# Designing a nanobody against EngB

The target is the probable GTP-binding protein EngB from Thermoanaerobacter pseudethanolicus. The site considered here is mostly helical and mixes hydrophobic side chains with charged ones.

Target sequence: MKIKTVEFARSAFNEEQYPKDNLPQIVIVGRSNVGKSTLINTVLNRKNLAKTSSRPGKTRGINFYLINNKFYLVDLPGYGYAKVSKEMKKQWAHNIETFLNTSQNLRHGLFLIDIRRNPTEDDFLMINWFKHKNLPFTVVLTKADKVNKSESRKAVEDICKIFKINREEVIIFSALEKMGVSQVLSIFEKYA

Starting nanobody: ELQLVESGGGLVQAGGSLTVSCAASGFTVSEYFTGWSRQAPGKERELVAYIDDDDFTIYEDTVKGRFTISRDNAKNTLYLQMNSLKPEDTAMYYCARYDPSELFSRYWGQGTQVTVSG

Backbone model:
């Protein structure tokens, strides 16, 4: 897919603020600091469109990017913050769950995991939810420039076994090396 | 009323073995994604072992080959057999249930302490 136009459409903090059109949605999910904002900026060929970090203790909205006036790339707030209040964790979880359960146009999930780390408990919860809803997803192993080829192959094999998925459902990604960009764009073309 | 009651923790010497168990009530363990997590002092709770409703198991890298998760459906009980224990395995061990139909829905008990000396 060629990216012709990219617009920040809105940031939603409740369901009344969600887009009300019928455009397809592709969601990006991952633990905080997994490289989600960097991936968004790299794939969309934009500088500073998605922020690379969030402040601890500040609630982020769900960000909708309108791509080619045809579909939304949906940037969910990162999960797994260890140093936020119990109330903020509950509100964050409620907002994400509300979006994921009420969206009628969700077509695919890009699930980001740092290639150097084993999946976390939150990663399992999110992926098993996608499986339970029969929502197609792709695992994106980020920061692949930080590992050698042998480690990369092992990580792909482990992810395929862990989540019971095929190699075609895993992308090796590096923003620094521009690795995996065309594969992510192919996901947009297939599901948008 | 959903309950998860861990037991079988204790003090063990490095290289030793220990089995912890989790008696579940209010749900059937074989119908849910269940597992063991642990929390060492000053650290985040981390997944140790996981078993899904198809009996597929996943282990954290540092326990793989040493720990075995299993369940006894007749007793509605989840187990963690821990062999070749190391001081770094010292933690509070929690039994957990996950519900894939309700995102971020997690239940766990009060935990059982495992302390590995040496």
């Amino acid at each position: 897919m060629k990216i012709k136009t990219v617009e920040f459409a809105r940031s939603a903090f409740n369901e009344e603020q969600y887009p009300k059109d019928n455009l397809p949605q592709i969601v990006i999910v991952g633990r905080s600091n997994v490289g989600k904002s960097t991936l968004i900026n790299t794939v969309l060929n934009r500088k500073n469109l998605a922020k690379t970090s969030s402040r601890p203790g500040k609630t982020r909205g769900i960000n909708f990017y309108l791509i080619n006036n045809k579909f939304y790339l949906v940037d969910l707030p990162g999960y797994g913050y260890a140093k936020v209040s119990k109330e903020m964790k509950k509100q964050w979880a409620h907002n994400i769950e509300t979006f994921l359960n009420t969206s009628q146009n969700l077509r695919h999930g890009l699930f980001l995991i740092d290639i150097r780390r084993n999946p976390t408990e939150d990663d399992f919860l999110m992926i098993n939810w996608f499986k339970h809803k029969n929502l197609p997803f792709t695992v994106v192993l980020t920061k692949a420039d930080k590992v050698n080829k042998s480690e990369s192959r092992k990580a792909v094999e482990d992810i395929c076994k862990i989540f019971k998925i095929n190699r075609e459902e895993v992308i090796i990604f590096s923003a620094l090396e521009k690795m995996g960009v065309s594969q992510v764009l192919s996901i947009f073309e297939k599901y948008a | 009323e959903l309950q998860l009651v861990e037991s079988g923790g204790g003090l063990v010497q490095a290289g030793g073995s220990l089995t912890v168990s989790c008696a579940a009530s209010g749900f059937t363990v074989s119908e849910y994604f269940t597992g063991w997590s642990r929390q060492a002092p000053g650290k985040e709770r981390e997944l140790v072992a996981y078993i899904d409703d198809d009996d597929f198991t996943i282990y954290e890298d540092t326990v793989k080959g040493r720990f075995t998760i299993s369940r006894d459906n007749a007793k509605n009980t989840l187990y963690l057999q821990m062999n070749s224990l190391k001081p770094e395995d010292t933690a509070m061990y929690y039994c957990a249930r996950y519900d894939p139909s309700e995102l971020f829905s997690r239940y766990w008990g009060q935990g059982t302490q495992v302390t590995v000396s040496g």

Every structure and binding outcome here is a computer prediction, with nothing measured. Each step alters the parent, meaning the best design so far. Numbering is sequential along each chain and follows no antibody scheme, and residues belong to the nanobody unless assigned to EngB.

## F56I, S101W, F104K

The starting design has no reliable placement on EngB, so its contacts are unknown. What comes of replacing two phenylalanines and adding a tryptophan to CDR3?

The variant is a poorer predicted binder. Its placement is also uncertain, so contacts cannot explain the decline.

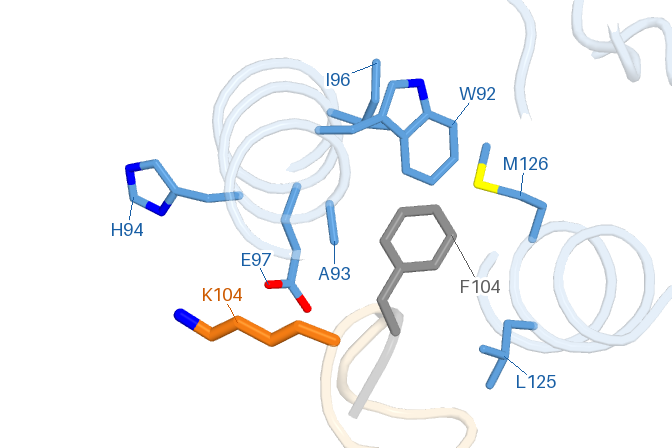
F104K is shown with EngB W92, A93, L125 and M126, the old side chain in gray, the new in orange and target residues in blue. Here and below, any dashes link polar atoms that lie close in one sampled model; some don't hold up in repeat predictions, and the text doesn't count them.

## F33I, F56Y, I58L

Do milder swaps in CDR1 and CDR2, at residues with no known partners, make a difference?

Predicted binding stays about the same, and the pose remains unresolved. The starting design is still the parent.

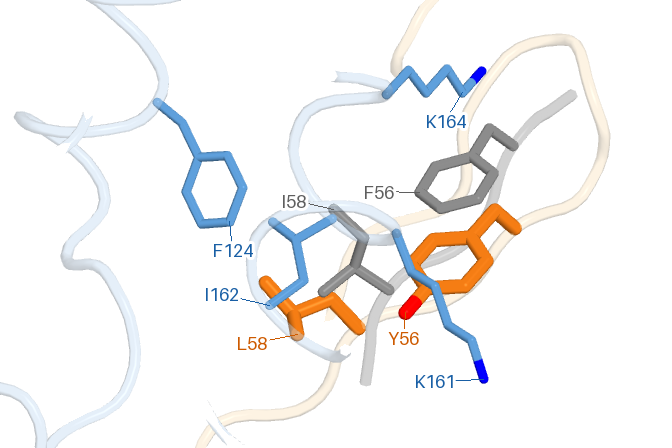
F56Y and I58L appear with EngB F124, K161, I162 and K164.

## F33N, I58E, L103N

What happens when a hydrophobic residue in each CDR, all with unknown contacts, becomes polar or charged?

This gives a poorer predicted binder. Losing nonpolar surface may be the cost, though there is no dependable structure to confirm it.

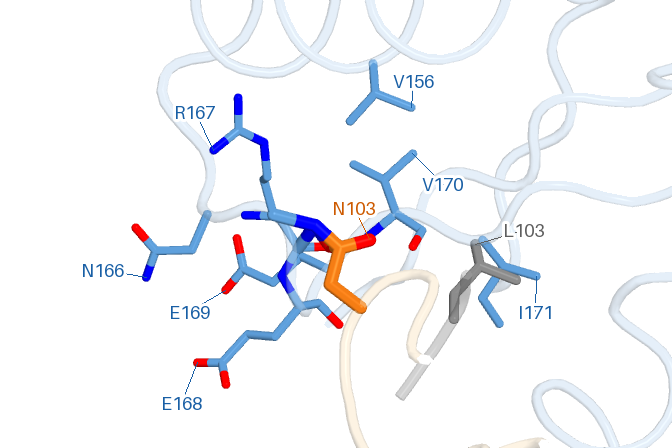
L103N is drawn with EngB V156, R167 and I171, the parent overlaid on the new pose.

## P100L, L103H, F104W

Here CDR3 trades three residues of undetermined role for leucine, histidine and tryptophan. How does the design fare?

It is a poorer predicted binder than the parent. Neither has a trustworthy pose, so the cause stays open.

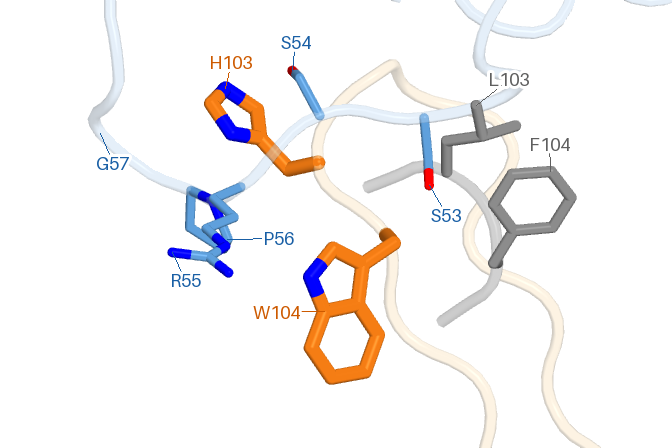
L103H and F104W are shown with EngB S53 to G57, the parent superimposed on the new pose.

## D52M, S101Q, R106Y

With the parent's contacts still unknown, what follows from removing a charge from both CDR2 and CDR3 and lengthening S101?

The variant is neither a better nor a poorer predicted binder. No clear interface emerges, and the changes are dropped.

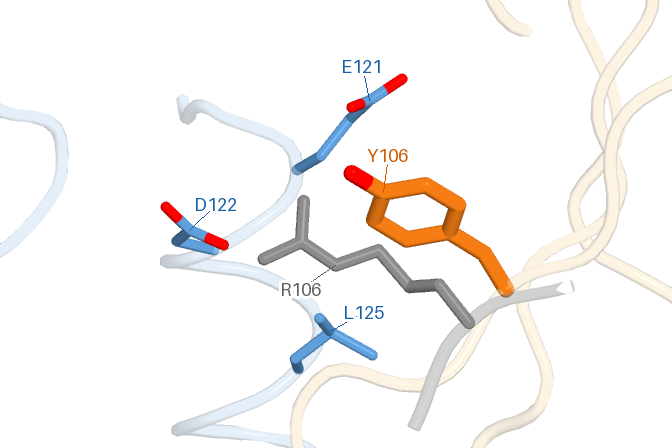
R106Y appears with EngB E121, D122 and L125.

## F56Y, I58L, P100Y

Two earlier CDR2 changes return, now with tyrosine replacing a CDR3 proline. None of the old residues has established partners. What is the effect?

The result is a slightly better predicted binder and becomes the parent, though its pose is uncertain. The CDR2 pair makes no net difference alongside F33I, so the gain may reflect either adding Y100 or keeping F33.

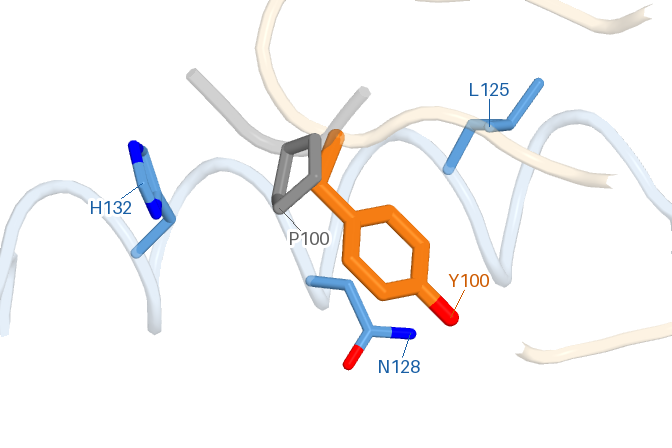
P100Y is shown with EngB L125, N128 and H132.

## D52Q, D53L, Y100H

What if two CDR2 aspartates lose their charge and Y100 becomes histidine, all at positions with unresolved contacts?

A poorer predicted binder results. Without a credible pose, the loss cannot be traced to any one change.

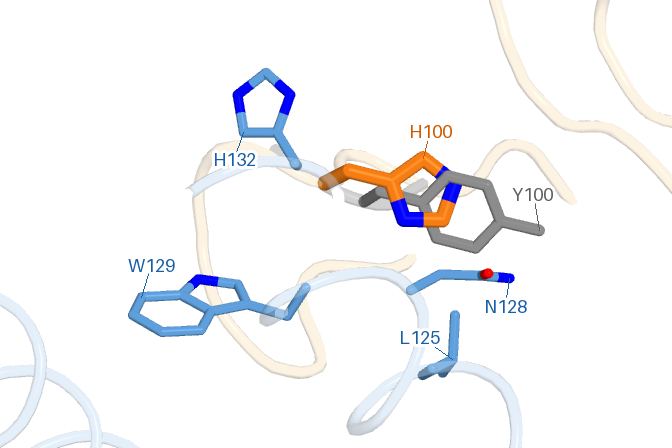
Y100H is drawn with EngB L125, N128, W129 and H132.

## L58Y, S101L, F104V

Positions 58 and 101 grow while 104 shrinks, and what they touch in the parent is unclear. Does moving bulk around help or hurt?

It hurts, leaving a poorer predicted binder. The modelled placement is too doubtful to supply a reason.

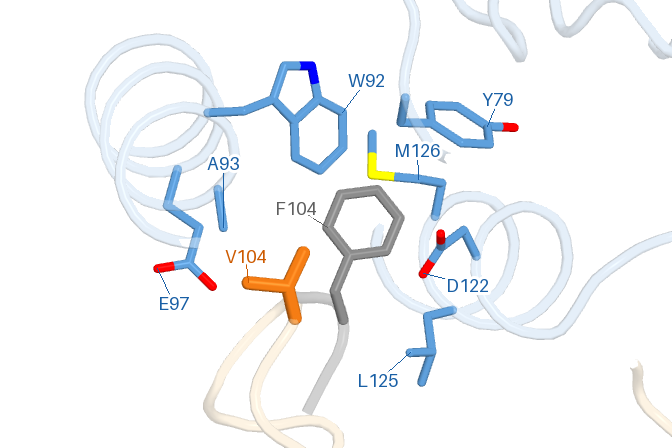
F104V appears with EngB Y79, W92, A93, L125 and M126.

## D54Y, Y98P, S101W

How does the parent respond when aromatics replace D54 and S101 and proline replaces Y98, none of which has defined contacts?

The variant is a poorer predicted binder, again without a settled pose. Proline restricts the backbone and could distort CDR3, but that is conjecture.

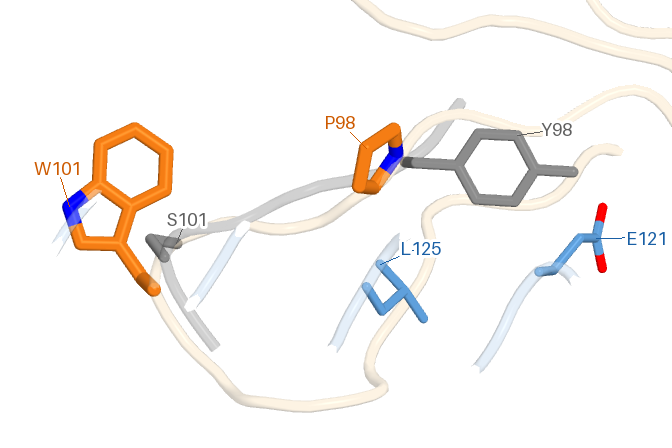
Y98P and S101W are shown with EngB E121 and L125.

## Y59Q, E102H, R106F

Y59 becomes glutamine, and rings replace two charged CDR3 side chains. With no firm parent contacts to go on, what would you expect?

Predicted binding is essentially unchanged, and the parent stays. This variant does have a readable interface: H102 hydrogen-bonds to EngB E97, F106 rests on EngB L125, and Q59 finds no lasting partner. These contacts bring no net advantage.

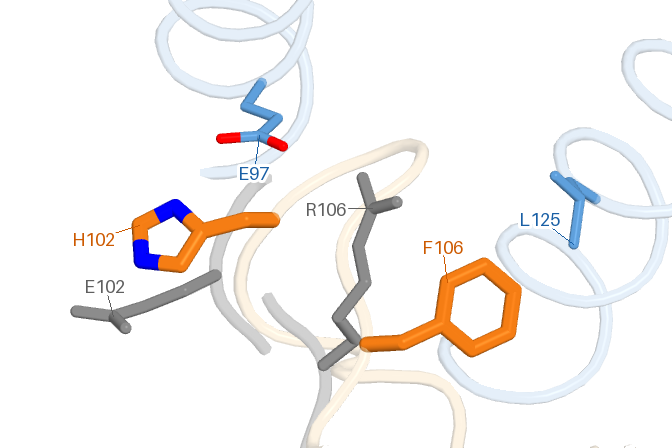
R106F and E102H appear with EngB E97 and L125, the parent overlaid on the new pose.

## F33Y, D52N, T57A

F33 gains a hydroxyl, D52 becomes a neutral amide and T57 is trimmed. Their contacts in the parent are undetermined. How much do such small changes matter?

The design is a far better predicted binder, and all three are carried forward. Y33 lies against EngB F124, N128 and I162 and hydrogen-bonds to the backbone of that isoleucine. N52 bonds to the backbone of EngB K161 and I162, while A57 makes no consistent contact.

Asparagine can donate hydrogen bonds to backbone carbonyls, which a charged aspartate cannot. That plausibly contributes, although no variant isolates it.

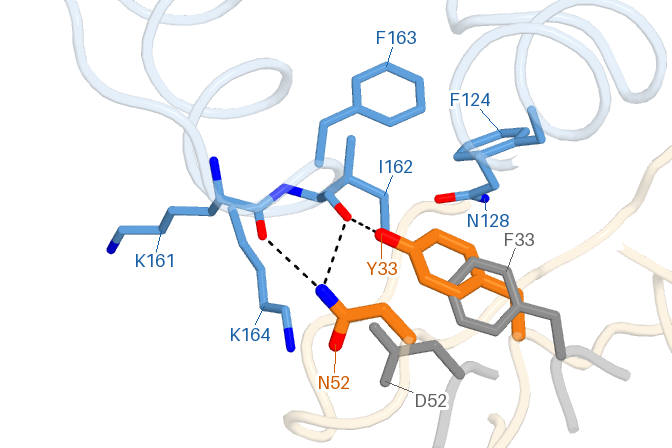
F33Y and D52N are shown with EngB F124, N128 and K161 to K164.

## Y33F, E102Y, F104V

Y33 touches EngB F124, N128 and I162, and E102 grazes EngB E97 and W129. F104 nestles among EngB Y79, W92, A93, D122, L125 and M126. What happens when all three change?

The variant is about as good a predicted binder as the parent, which is retained. F33 keeps EngB F124 and I162 but loses the hydrogen bond, Y102 remains marginal, and V104 reaches only EngB Y79 and A93. New packing of L47 on EngB F124 and L103 on EngB Y79 may compensate. The Y33 hydroxyl appears dispensable here.

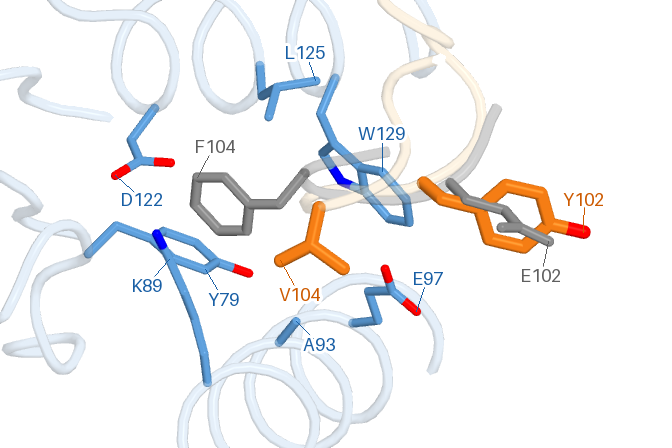
F104V and E102Y appear with EngB Y79, A93, E97, L125 and W129.

## V29F, T34M, D55G

V29 and T34 in CDR1 and D55 in CDR2 have no stable contact with EngB. What does replacing them do?

It yields a better predicted binder, which becomes the parent. The new residues make no stable target contact either, so the effect seems indirect. The larger side chains might brace CDR1, or glycine might ease the CDR2 turn.

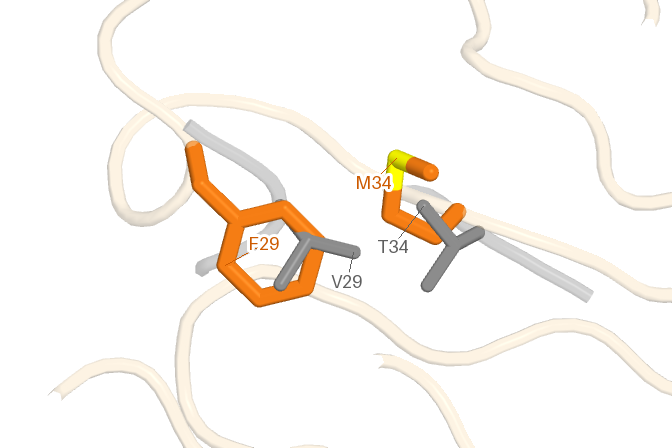
V29F and T34M are shown, with no EngB residue near enough to draw.

## Y33Q, Y100Q, F104V

Y33 now packs against EngB F124 and N128, Y100 against EngB H132, and F104 into the patch around EngB W92. What is the outcome of removing all three rings?

The design is a poorer predicted binder. Q33 hydrogen-bonds to EngB N128 and Q100 still meets EngB H132, but V104 retains only EngB A93. Despite new contacts elsewhere, Y50 loses its bond to EngB P119 and Y98 its packing on EngB F124. Since F104V is tolerated alongside Y33F and E102Y, the combined loss of aromatic packing is a likelier cause than valine alone.

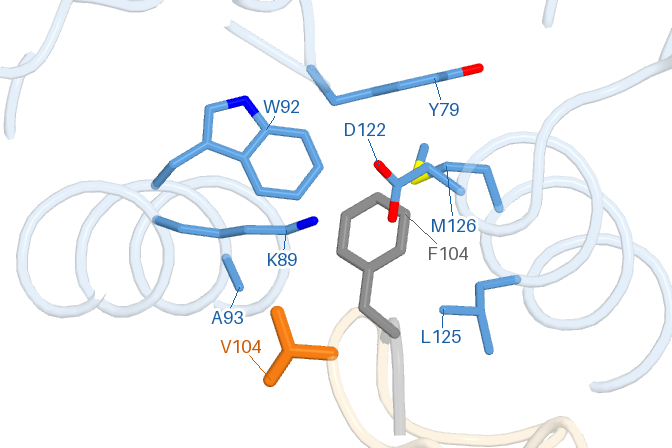
F104V is drawn with EngB Y79, W92, A93, L125 and M126.

## S30G, D54E, E102K

S30 has no regular partner, D54 forms a salt bridge with EngB K164, and E102 brushes EngB E97 and W129. How do a glycine, a longer acid and a reversed charge fare?

Predicted binding holds level, and the parent is kept. E54 preserves the salt bridge, G30 stays out of contact and K102 remains peripheral. Y98, Y100 and L103 each lose an interaction without evident cost. Either acid seems able to serve at position 54.

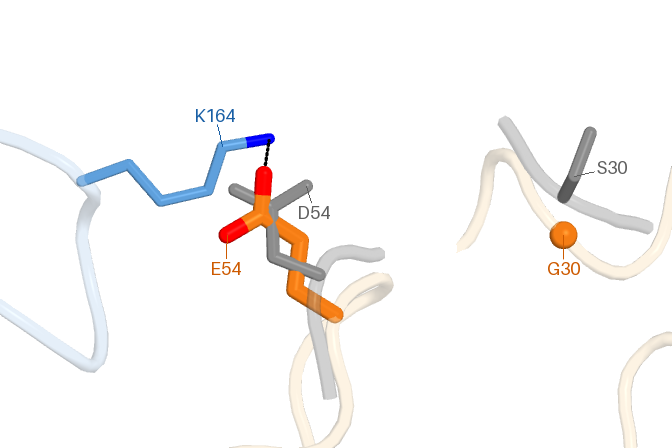
D54E and S30G appear with EngB K164.

## Y100D, S101T, E102K

Y100 leans on EngB H132, while S101 and E102 skim EngB E97 and W129. What does rewriting this stretch of CDR3 do?

It produces a poorer predicted binder. D100 and T101 both contact EngB H132, K102 stays marginal, and framework E44 gains a salt bridge to EngB K89. However, Y50 loses its bond to EngB P119 and its packing on EngB I162, and D54 no longer packs against EngB K164. The altered loop may shift the nanobody at the expense of CDR2.

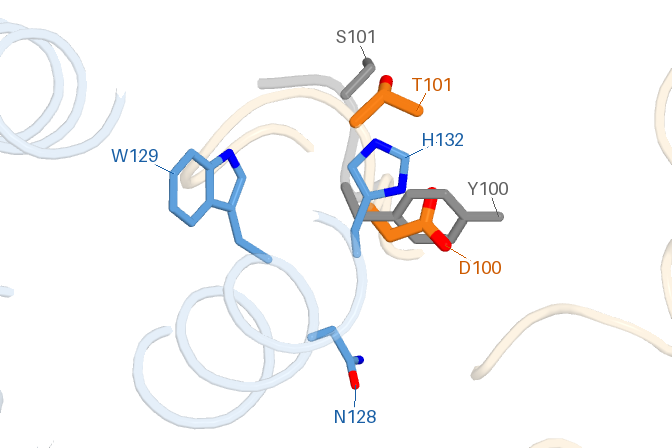
Y100D and S101T are shown with EngB N128, W129 and H132.

## E31R, Y56F, E102K

E31 has no persistent contact and E102 only glancing ones. Y56 hydrogen-bonds to EngB D158 and lies along EngB K161 and I162. What if both acids turn basic and the hydroxyl goes?

This variant is a poorer predicted binder and is set aside. F56 keeps the packing but cannot make the hydrogen bond, while R31 and K102 gain no firm partners. Elsewhere, K64 approaches the like-charged EngB K154, and F104 loses touch with EngB L125. The missing bond is a plausible cause, though added positive charge may share the blame.

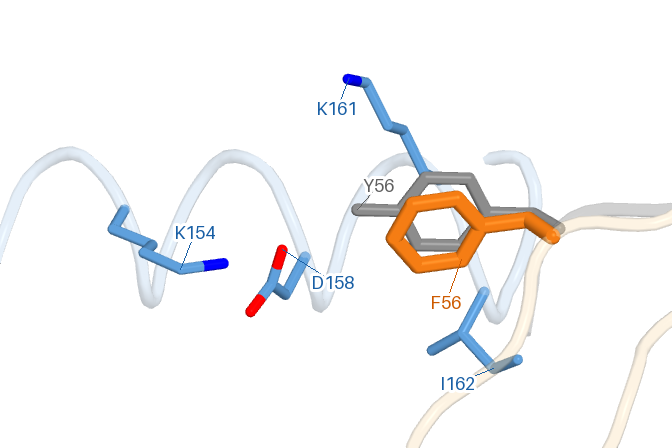
Y56F appears with EngB K154, D158, K161 and I162.

## The resulting design

The best design overall carries V29F, F33Y, T34M, D52N, D55G, F56Y, T57A, I58L and P100Y. It is a far better predicted binder than the start, with a confidently modelled interface.

Final sequence: ELQLVESGGGLVQAGGSLTVSCAASGFTFSEYYMGWSRQAPGKERELVAYINDDGYALYEDTVKGRFTISRDNAKNTLYLQMNSLKPEDTAMYYCARYDYSELFSRYWGQGTQVTVSG

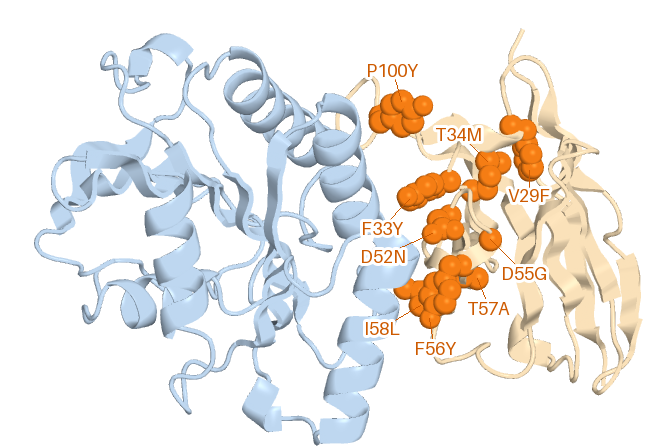
The whole complex shows EngB in pale blue and the nanobody in pale orange, with side chains that differ from the start as orange spheres.

## What EngB wants from a binder

Because the changes come in groups, preferences at single positions are inferences. In CDR2, the predictions favor a neutral hydrogen-bond donor at 52 for the backbone of EngB K161 and I162, tyrosine at 56 for EngB D158, and acids at 53 and 54 facing EngB K164. Y50 and L58 add packing around EngB I162, and an aromatic ring at 33 in CDR1 covers EngB F124.

In CDR3, they favor hydrophobic L103 and F104 against the patch containing EngB W92, I96, M126 and W129, with tyrosine at 100 beside EngB H132. Y98 hydrogen-bonds to EngB E121, and R106 pairs with EngB E121 and D122, although variants with an aromatic at 106 do about as well as their parents. F29, M34 and G55 are favored as a group despite lacking steady target contacts.

The predictions argue against removing several interface rings at once, putting polar or charged residues at 103 or 104, placing proline at 98, or dropping the Y56 hydroxyl while adding positive charge.